# Side-chain swaps in a minibinder against a death-on-curing toxin

The surface this binder covers is built from helices, short strands and loops, and it mixes hydrophobic patches with acidic and basic side chains. It belongs to a death-on-curing family toxin from a type II toxin-antitoxin system of Roseobacteraceae. The 94-residue binder initially meets it with its second and third helices and both terminal loops.

Target sequence: MPYSLPEDFTEVYFLGEEDVVSIHDNFALKTGGRPGMLKKDDLLSAIGRPEQAALYDENADLILIAAYYWHGISTSHGFVDGNKRTGLLAGIVFLGLNDVGFNMPENEPGEMVNGWMERGEFTLERLDAYLREHCFVMDQEQA

Starting binder: RRRIRLRFDDDDDDDDDEESREVRSKLIRFITKVRNSPIENFEELKEEYRDVLRSFHRFKKARREAGEDDGEGAENLYVLFQLLVLMGIAEGID

Predicted structure:
Amino acid sequence: MPYSLPEDFTEVYFLGEEDVVSIHDNFALKTGGRPGMLKKDDLLSAIGRPEQAALYDENADLILIAAYYWHGISTSHGFVDGNKRTGLLAGIVFLGLNDVGFNMPENEPGEMVNGWMERGEFTLERLDAYLREHCFVMDQEQA
Amino acid sequence: RRRIRLRFDDDDDDDDDEESREVRSKLIRFITKVRNSPIENFEELKEEYRDVLRSFHRFKKARREAGEDDGEGAENLYVLFQLLVLMGIAEGID
Repeated sequence: MPYSLPEDFTEVYFLGEEDVVSIHDNFALKTGGRPGMLKKDDLLSAIGRPEQAALYDENADLILIAAYYWHGISTSHGFVDGNKRTGLLAGIVFLGLNDVGFNMPENEPGEMVNGWMERGEFTLERLDAYLREHCFVMDQEQA
Repeated sequence: RRRIRLRFDDDDDDDDDEESREVRSKLIRFITKVRNSPIENFEELKEEYRDVLRSFHRFKKARREAGEDDGEGAENLYVLFQLLVLMGIAEGID
């Protein structure tokens, strides 16, 4: 299982509020949108859910946890603008911190994500499947 | 709660660490290329992107094994690299 959690969860690098705010302010808004936080408590709840999934969900692996960041932040309304962009970027940053790379997709995901939102298909399961298709383990040293 | 950051000068006279300098150079060259040049061959760009990520992973792993819990410097460079590349990926999202 290439994305399994380590037995000792203190070895997993989770994102905090400061990390997510930094991603939003410095990167998600570079492509447009208004600054500012709207519903801080909703954002904090979304940021906390991935850690709970790691502890509580027996099926959780690094990909599913990243999907929790992506989905939770995107739907949280924590920022005035840029919640969906921040969510995707946060999921990818979480993965990179935990030695999972995200491949550059051949097609821009923006239209895809917007379409999922319009059709009610922006679900944890859809995001998990997308990340599994587009990620790779960064371990290059073979034993 | 747990965060790792790659540092330039953290805790050290490591200023001659060739791997640190090499990783930083790869990051800067790739970011500059992506921002300033048309993408003529996506598969080659994707492989170059993976090479940069693997170099950073190797460096981060070596620092972790040496007991150097990074602050914010080197992790910020890794995060910056990923986010600069991925800003275009996220651009069309409302």

Nothing here is measured: all structures and effects on binding come from prediction. Each trial applies swaps to the working design, the best binder so far, and is compared with it.

## Trial 1: Leu53Phe/Arg58Leu

The Leu53Phe/Arg58Leu variant is predicted to bind worse than the working design. In helix 2, binder Leu53 rests against target Phe136, while Arg58 has no lasting contact. The variant cannot be placed reliably, so crowding by the new ring is only a possibility.

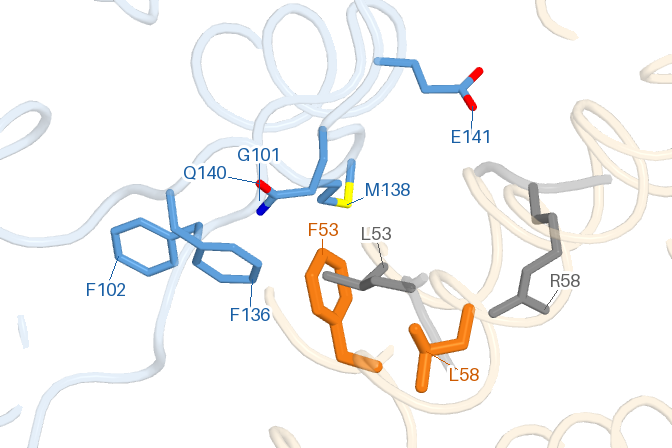
Leu53Phe/Arg58Leu near target Phe136 and Met138, with old side chains gray, new ones orange and target residues blue. Dashes in these pictures mark polar contacts in a single prediction; the discussion ignores those that don't recur across predictions.

## Trial 2: Glu75Tyr/Asp94Tyr

With Glu75Tyr/Asp94Tyr, the modelled hold on the target is looser. Binder Glu75, in helix 3, only grazes target Leu97, and the terminal Asp94 hydrogen-bonds through its backbone to target Asn114. The variant's position is uncertain, leaving the effect of either tyrosine unclear.

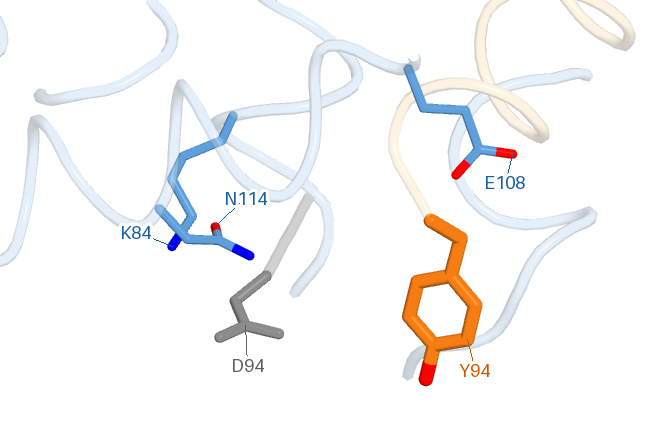
Asp94Tyr laid onto the earlier pose, near target Lys84, Glu108 and Asn114.

## Trial 3: Arg1Met/Ile4Leu/Met87Ser

Arg1Met/Ile4Leu/Met87Ser makes the binder neither more nor less potent in the prediction. Met1 finds new contacts with target Phe14 and Glu51, and binder position 4 moves from target Tyr13 to Leu97. In helix 3, Ser87 keeps target Phe27 but loses Lys30. Gains and losses may cancel, and the starting binder stays.

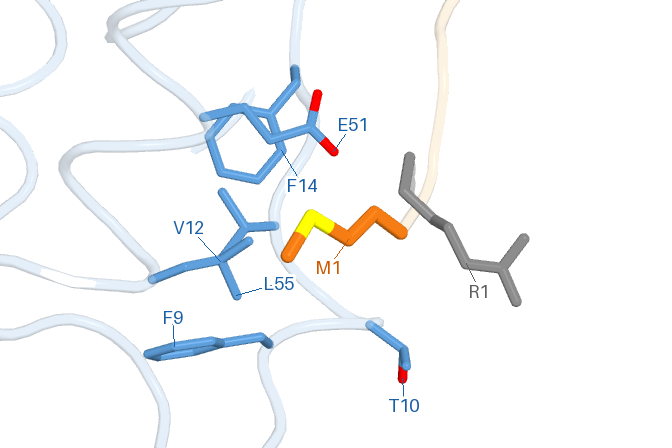
Arg1Met near target Phe14 and Glu51, with the earlier binder superimposed.

## Trial 4: Ile89Val/Gly92Ser

Ile89Val/Gly92Ser leaves computed binding about as it is. In the C-terminal loop, Val89 keeps target Pro105 and trades Pro109 for Met104, while Ser92 loses the glycine's backbone bond to target Asn114. This loop seems to tolerate some rearrangement, but neither swap is kept.

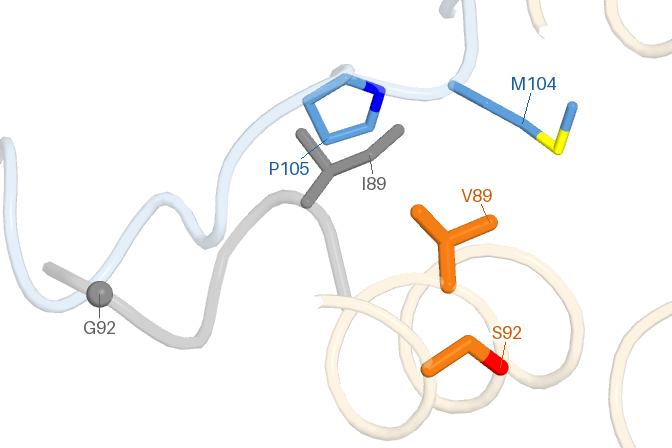
Ile89Val/Gly92Ser near target Met104 and Pro105, with the earlier binder superimposed.

## Trial 5: Tyr49Met/Ala90Phe

The binder bearing Tyr49Met/Ala90Phe is predicted to underperform the working design. Tyr49, in helix 2, hydrogen-bonds to the backbone of target Phe102, which methionine's side chain cannot do. Binder Ala90 sits against target Arg85, where a ring may not fit. Without a trustworthy model of the complex, either swap could be responsible.

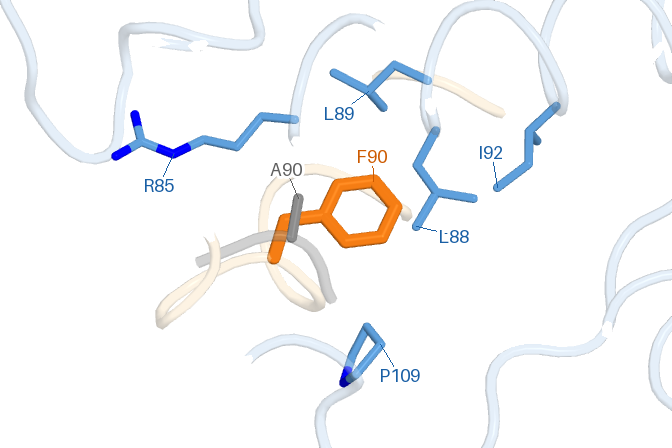
Ala90Phe near target Arg85, Leu88 and Leu89.

## Trial 6: Arg3Ile/Arg54Leu

The Arg3Ile/Arg54Leu variant is expected to bind more tightly. Binder Arg54 only skims the target, whereas Leu54 settles against target Met138 and Glu141, plausibly extending the nonpolar face of helix 2. Position 3 moves from target Gly16 to Glu18, and binder Ile4 and Leu6 reach target Asp19 and Ser22. The credit cannot be divided, and both swaps enter the working design.

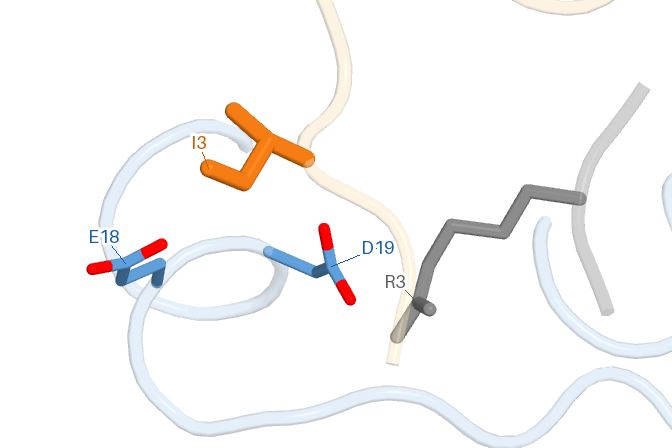
Arg3Ile near target Glu18 and Asp19, with the earlier binder superimposed.

## Trial 7: Leu53Ser/Ile89Met

Leu53Ser/Ile89Met is judged worse in predicted binding. Binder Leu53 now covers target Phe136 and Met138, and Ile89 lies among target Phe102, Met104, Pro105 and Pro109. No dependable arrangement emerges for the variant. Since phenylalanine at 53 also accompanies a loss, leucine's size and nonpolar character may both matter, though neither trial isolates it.

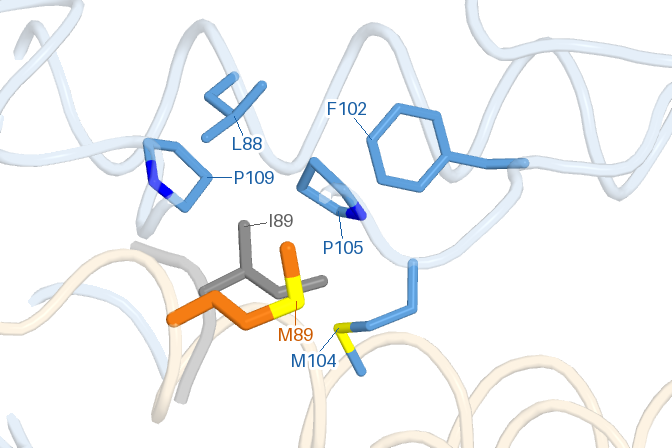
Ile89Met near target Phe102, Met104, Pro105 and Pro109.

## Trial 8: Leu83His/Ala90Ser

Leu83His/Ala90Ser loosens the computed hold. Binder Leu83, in helix 3, fills a hydrophobic patch of target Ile23, Phe27, Leu89 and Val93, of which histidine retains only Phe27. Ser90 gives up alanine's contacts with target Arg85 and Leu89. Polar groups probably suit these close-packed spots poorly.

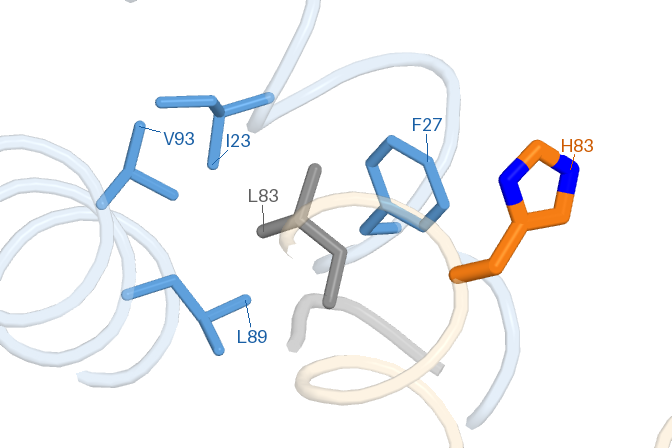
Leu83His near target Ile23, Phe27, Leu89 and Val93.

## Trial 9: Ile3Tyr/Tyr49Arg/His57Tyr

Ile3Tyr/Tyr49Arg/His57Tyr renders the binder far less potent in the prediction. The swaps replace Ile3 beside target Glu18, Tyr49 against target Phe102 to Met104, and His57, which touches target Asp99 and Met138 and hydrogen-bonds to Asp139. The variant has no credible placement, but altering two well-connected helix 2 residues together may explain the large drop.

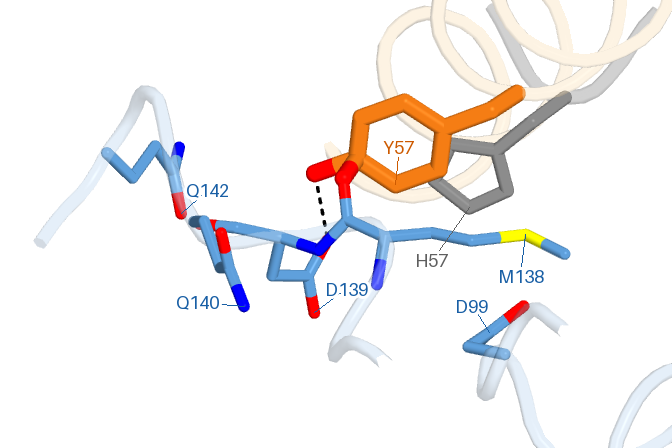
His57Tyr near target Asp99, Met138 and Asp139.

## Trial 10: Arg50Lys/Leu54Gln/Leu83Met

Arg50Lys/Leu54Gln/Leu83Met weakens modelled binding. Binder Arg50 hydrogen-bonds to target Asn103, lies on Phe136 and forms a salt bridge with Glu141, a combination that lysine may struggle to match. Gln54 puts an amide where leucine meets target Met138, and Met83 replaces the leucine on the target's Phe27 patch. The resulting complex is too uncertain to assign a cause.

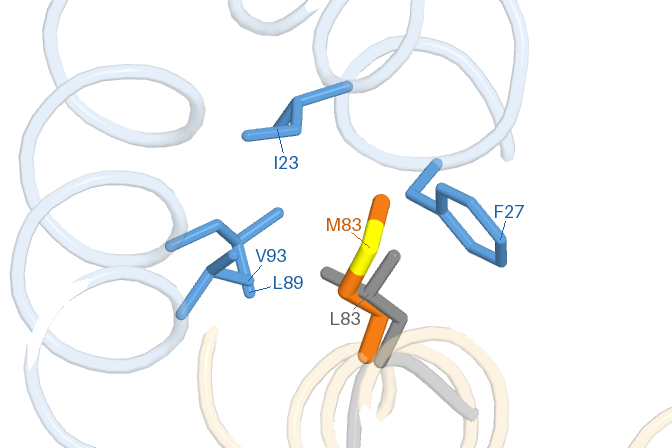
Leu83Met near target Ile23, Phe27, Leu89 and Val93.

## Trial 11: Lys60Arg/Val79Ala

The binder bearing Lys60Arg/Val79Ala outperforms the working design in the prediction. In helix 2, Arg60 keeps lysine's salt bridge with target Asp99 and also lies against target Leu97, hydrogen-bonding to its backbone. The broad guanidinium group can serve several partners, which may outweigh Ala79 losing valine's contacts with target Val93 and Leu97. Both swaps are carried forward.

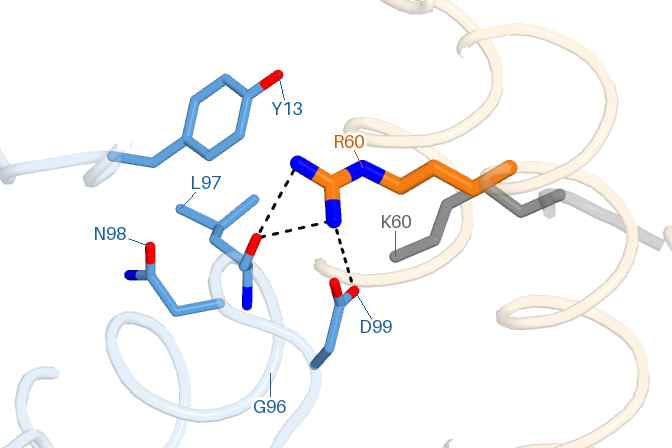
Lys60Arg near target Gly96, Leu97 and Asp99.

## Trial 12: Gly71Lys/Leu83Ala/Ile89Val

The Gly71Lys/Leu83Ala/Ile89Val variant is predicted to bind more tightly. Binder Leu83 has by now lost its steady contacts, suggesting that helix 3 has resettled, and neither Ala83 nor Lys71 engages the target. Val89 keeps target Phe102 and exchanges Pro105 and Pro109 for Met104. Binder Lys46 gains a bond to the backbone of target Pro105, and Leu84 meets target Met104. The benefit may therefore be indirect, and all three swaps are kept.

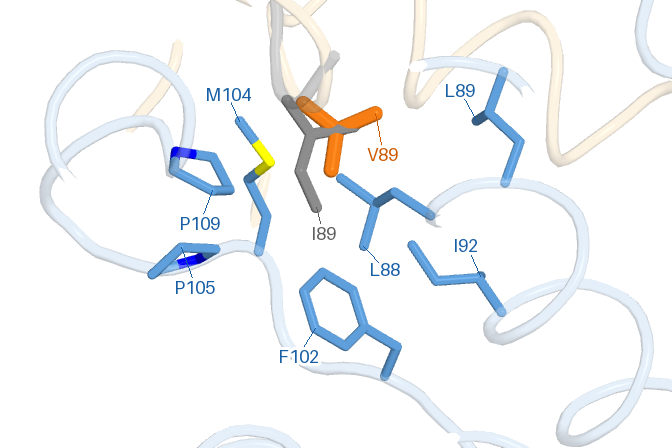
Ile89Val near target Phe102, Met104, Pro105 and Pro109.

## Trial 13: Gly88Trp/Ala90Tyr

Gly88Trp/Ala90Tyr lowers predicted binding. Trp88 finds no stable partner where glycine brushes the target, although Tyr90 adds target Leu88 and Pro109 to its Arg85 contact. The binder shifts, with Arg60 no longer resting on target Leu97 and Phe81 leaving target Val93. Extra bulk in this loop may cost more elsewhere than it gains locally.

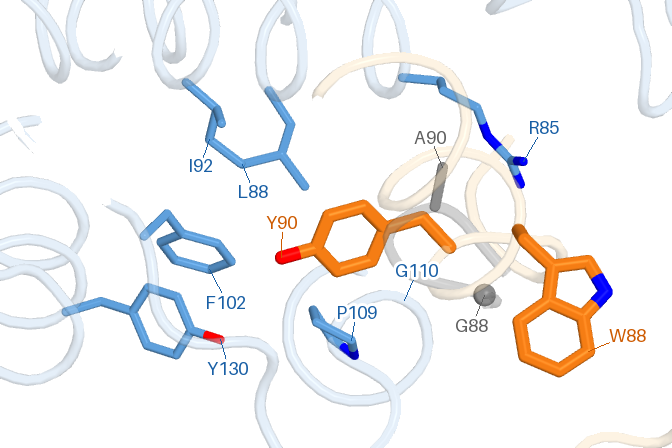
Gly88Trp/Ala90Tyr near target Arg85, Leu88 and Pro109.

## Trial 14: Phe42His/Ile93Leu

With Phe42His/Ile93Leu, the modelled hold is tighter. Binder position 42, in helix 2, has no steady contact before or after. Leu93 preserves isoleucine's contacts with target Lys84, Arg85 and Gly110 and adds Leu88 and Val113. Branching farther from the backbone may fit this recess better, although the swap is not tested alone. Both join the working design.

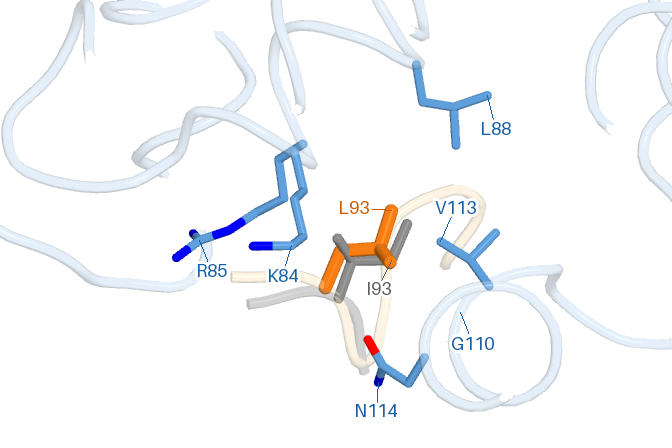
Ile93Leu near target Arg85, Leu88, Gly110 and Val113.

## Trial 15: Arg5Asp/Asp94Asn

Arg5Asp/Asp94Asn makes the binder less potent by prediction. Asn94 keeps the backbone bonds to target Lys84 and Arg85, but the neutral amide loses aspartate's salt bridge and packing with Lys84. Near the N-terminus, Asp5 loses arginine's faint contact with target Asp19. Both charge changes plausibly work against their surroundings.

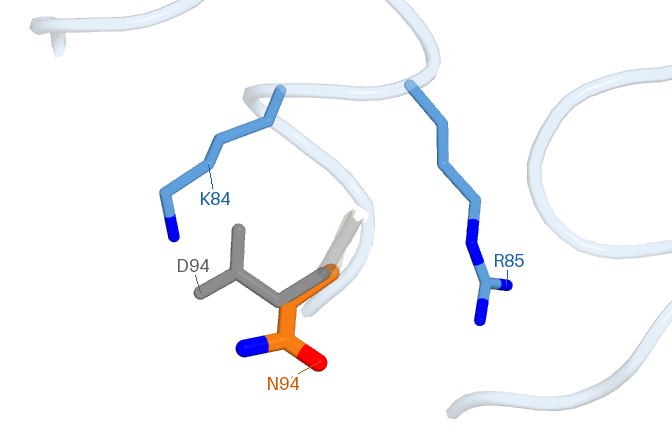
Asp94Asn near target Lys84 and Arg85.

## Trial 16: Lys46Gln/Leu86Ile

Lys46Gln/Leu86Ile greatly weakens computed binding. In helix 2, Gln46 still lies on target Met104, with its hydrogen bond moving from the backbone of target Pro105 to that of Met104. Binder position 86, in helix 3, has no steady contact either way. These modest changes do not explain so large a loss.

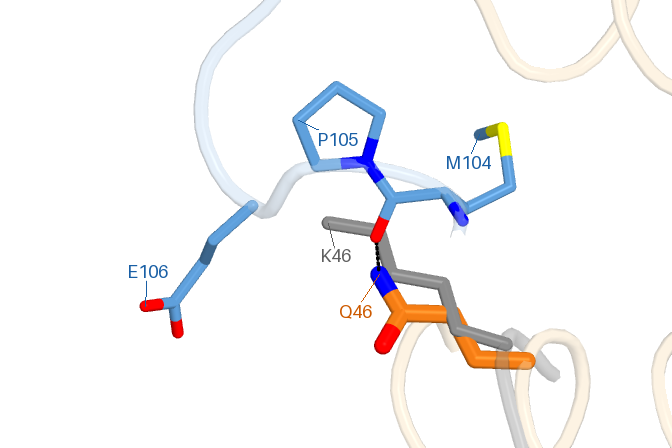
Lys46Gln near target Met104, Pro105 and Glu106.

## Trial 17: Asp10Leu/Asp69Glu

The binder bearing Asp10Leu/Asp69Glu is predicted to underperform the working design. Both positions lie in binder loops with no lasting target contact before or after, so the contacts offer no explanation.

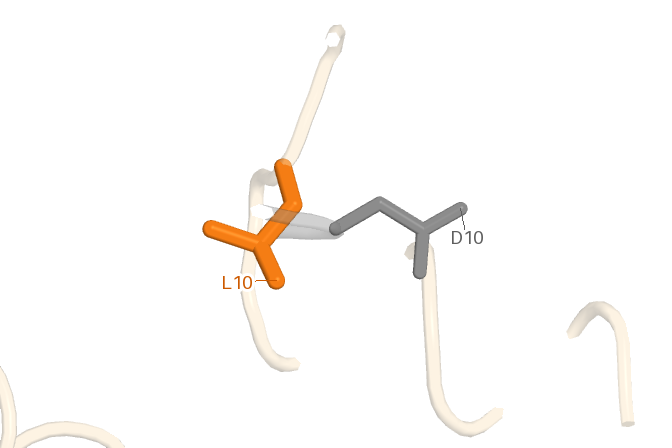
Asp10Leu with the earlier binder superimposed and no target residue close enough to draw.

## The final design

The best design comes from trial 14 and carries Arg3Ile/Phe42His/Arg54Leu/Lys60Arg/Gly71Lys/Val79Ala/Leu83Ala/Ile89Val/Ile93Leu. It is predicted to bind far better than the starting binder, with a confidently modelled interface.

Final binder: RRIIRLRFDDDDDDDDDEESREVRSKLIRFITKVRNSPIENHEELKEEYRDVLLSFHRFRKARREAGEDDKEGAENLYALFQALVLMGVAEGLD

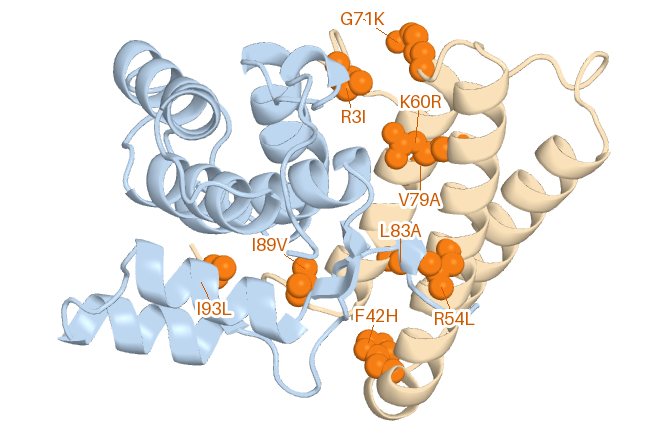
The final complex, with the target pale blue, the binder pale orange and side chains that differ from the start as orange spheres.

## What this target wants

Along binder helix 2, the predictions favor leucines at 53 and 54 over target Met138 and Phe136, surrounded by hydrogen-bonding and basic residues. Lys46 meets the backbone of target Pro105, Arg50 pairs with target Glu141, His57 and Lys61 with target Asp139, and Arg60 and Arg64 with target Asp99.

On helix 3, aromatic and aliphatic side chains cover the hydrophobic patch around target Phe27. Binder Tyr78, Phe81 and Val85 do this in the final model, though none is swapped in these trials. In the C-terminal loop, the favored pattern is a branched nonpolar residue at 89, alanine at 90, leucine at 93 and an acid at 94 facing target Lys84.

The predictions argue against bulk at binder positions 88 and 90, polar groups on hydrophobic contacts, replacing Lys46, Tyr49, Leu53 or His57, and removing the side-chain charge at 94. Because every trial combines swaps, these preferences remain inferences about individual positions.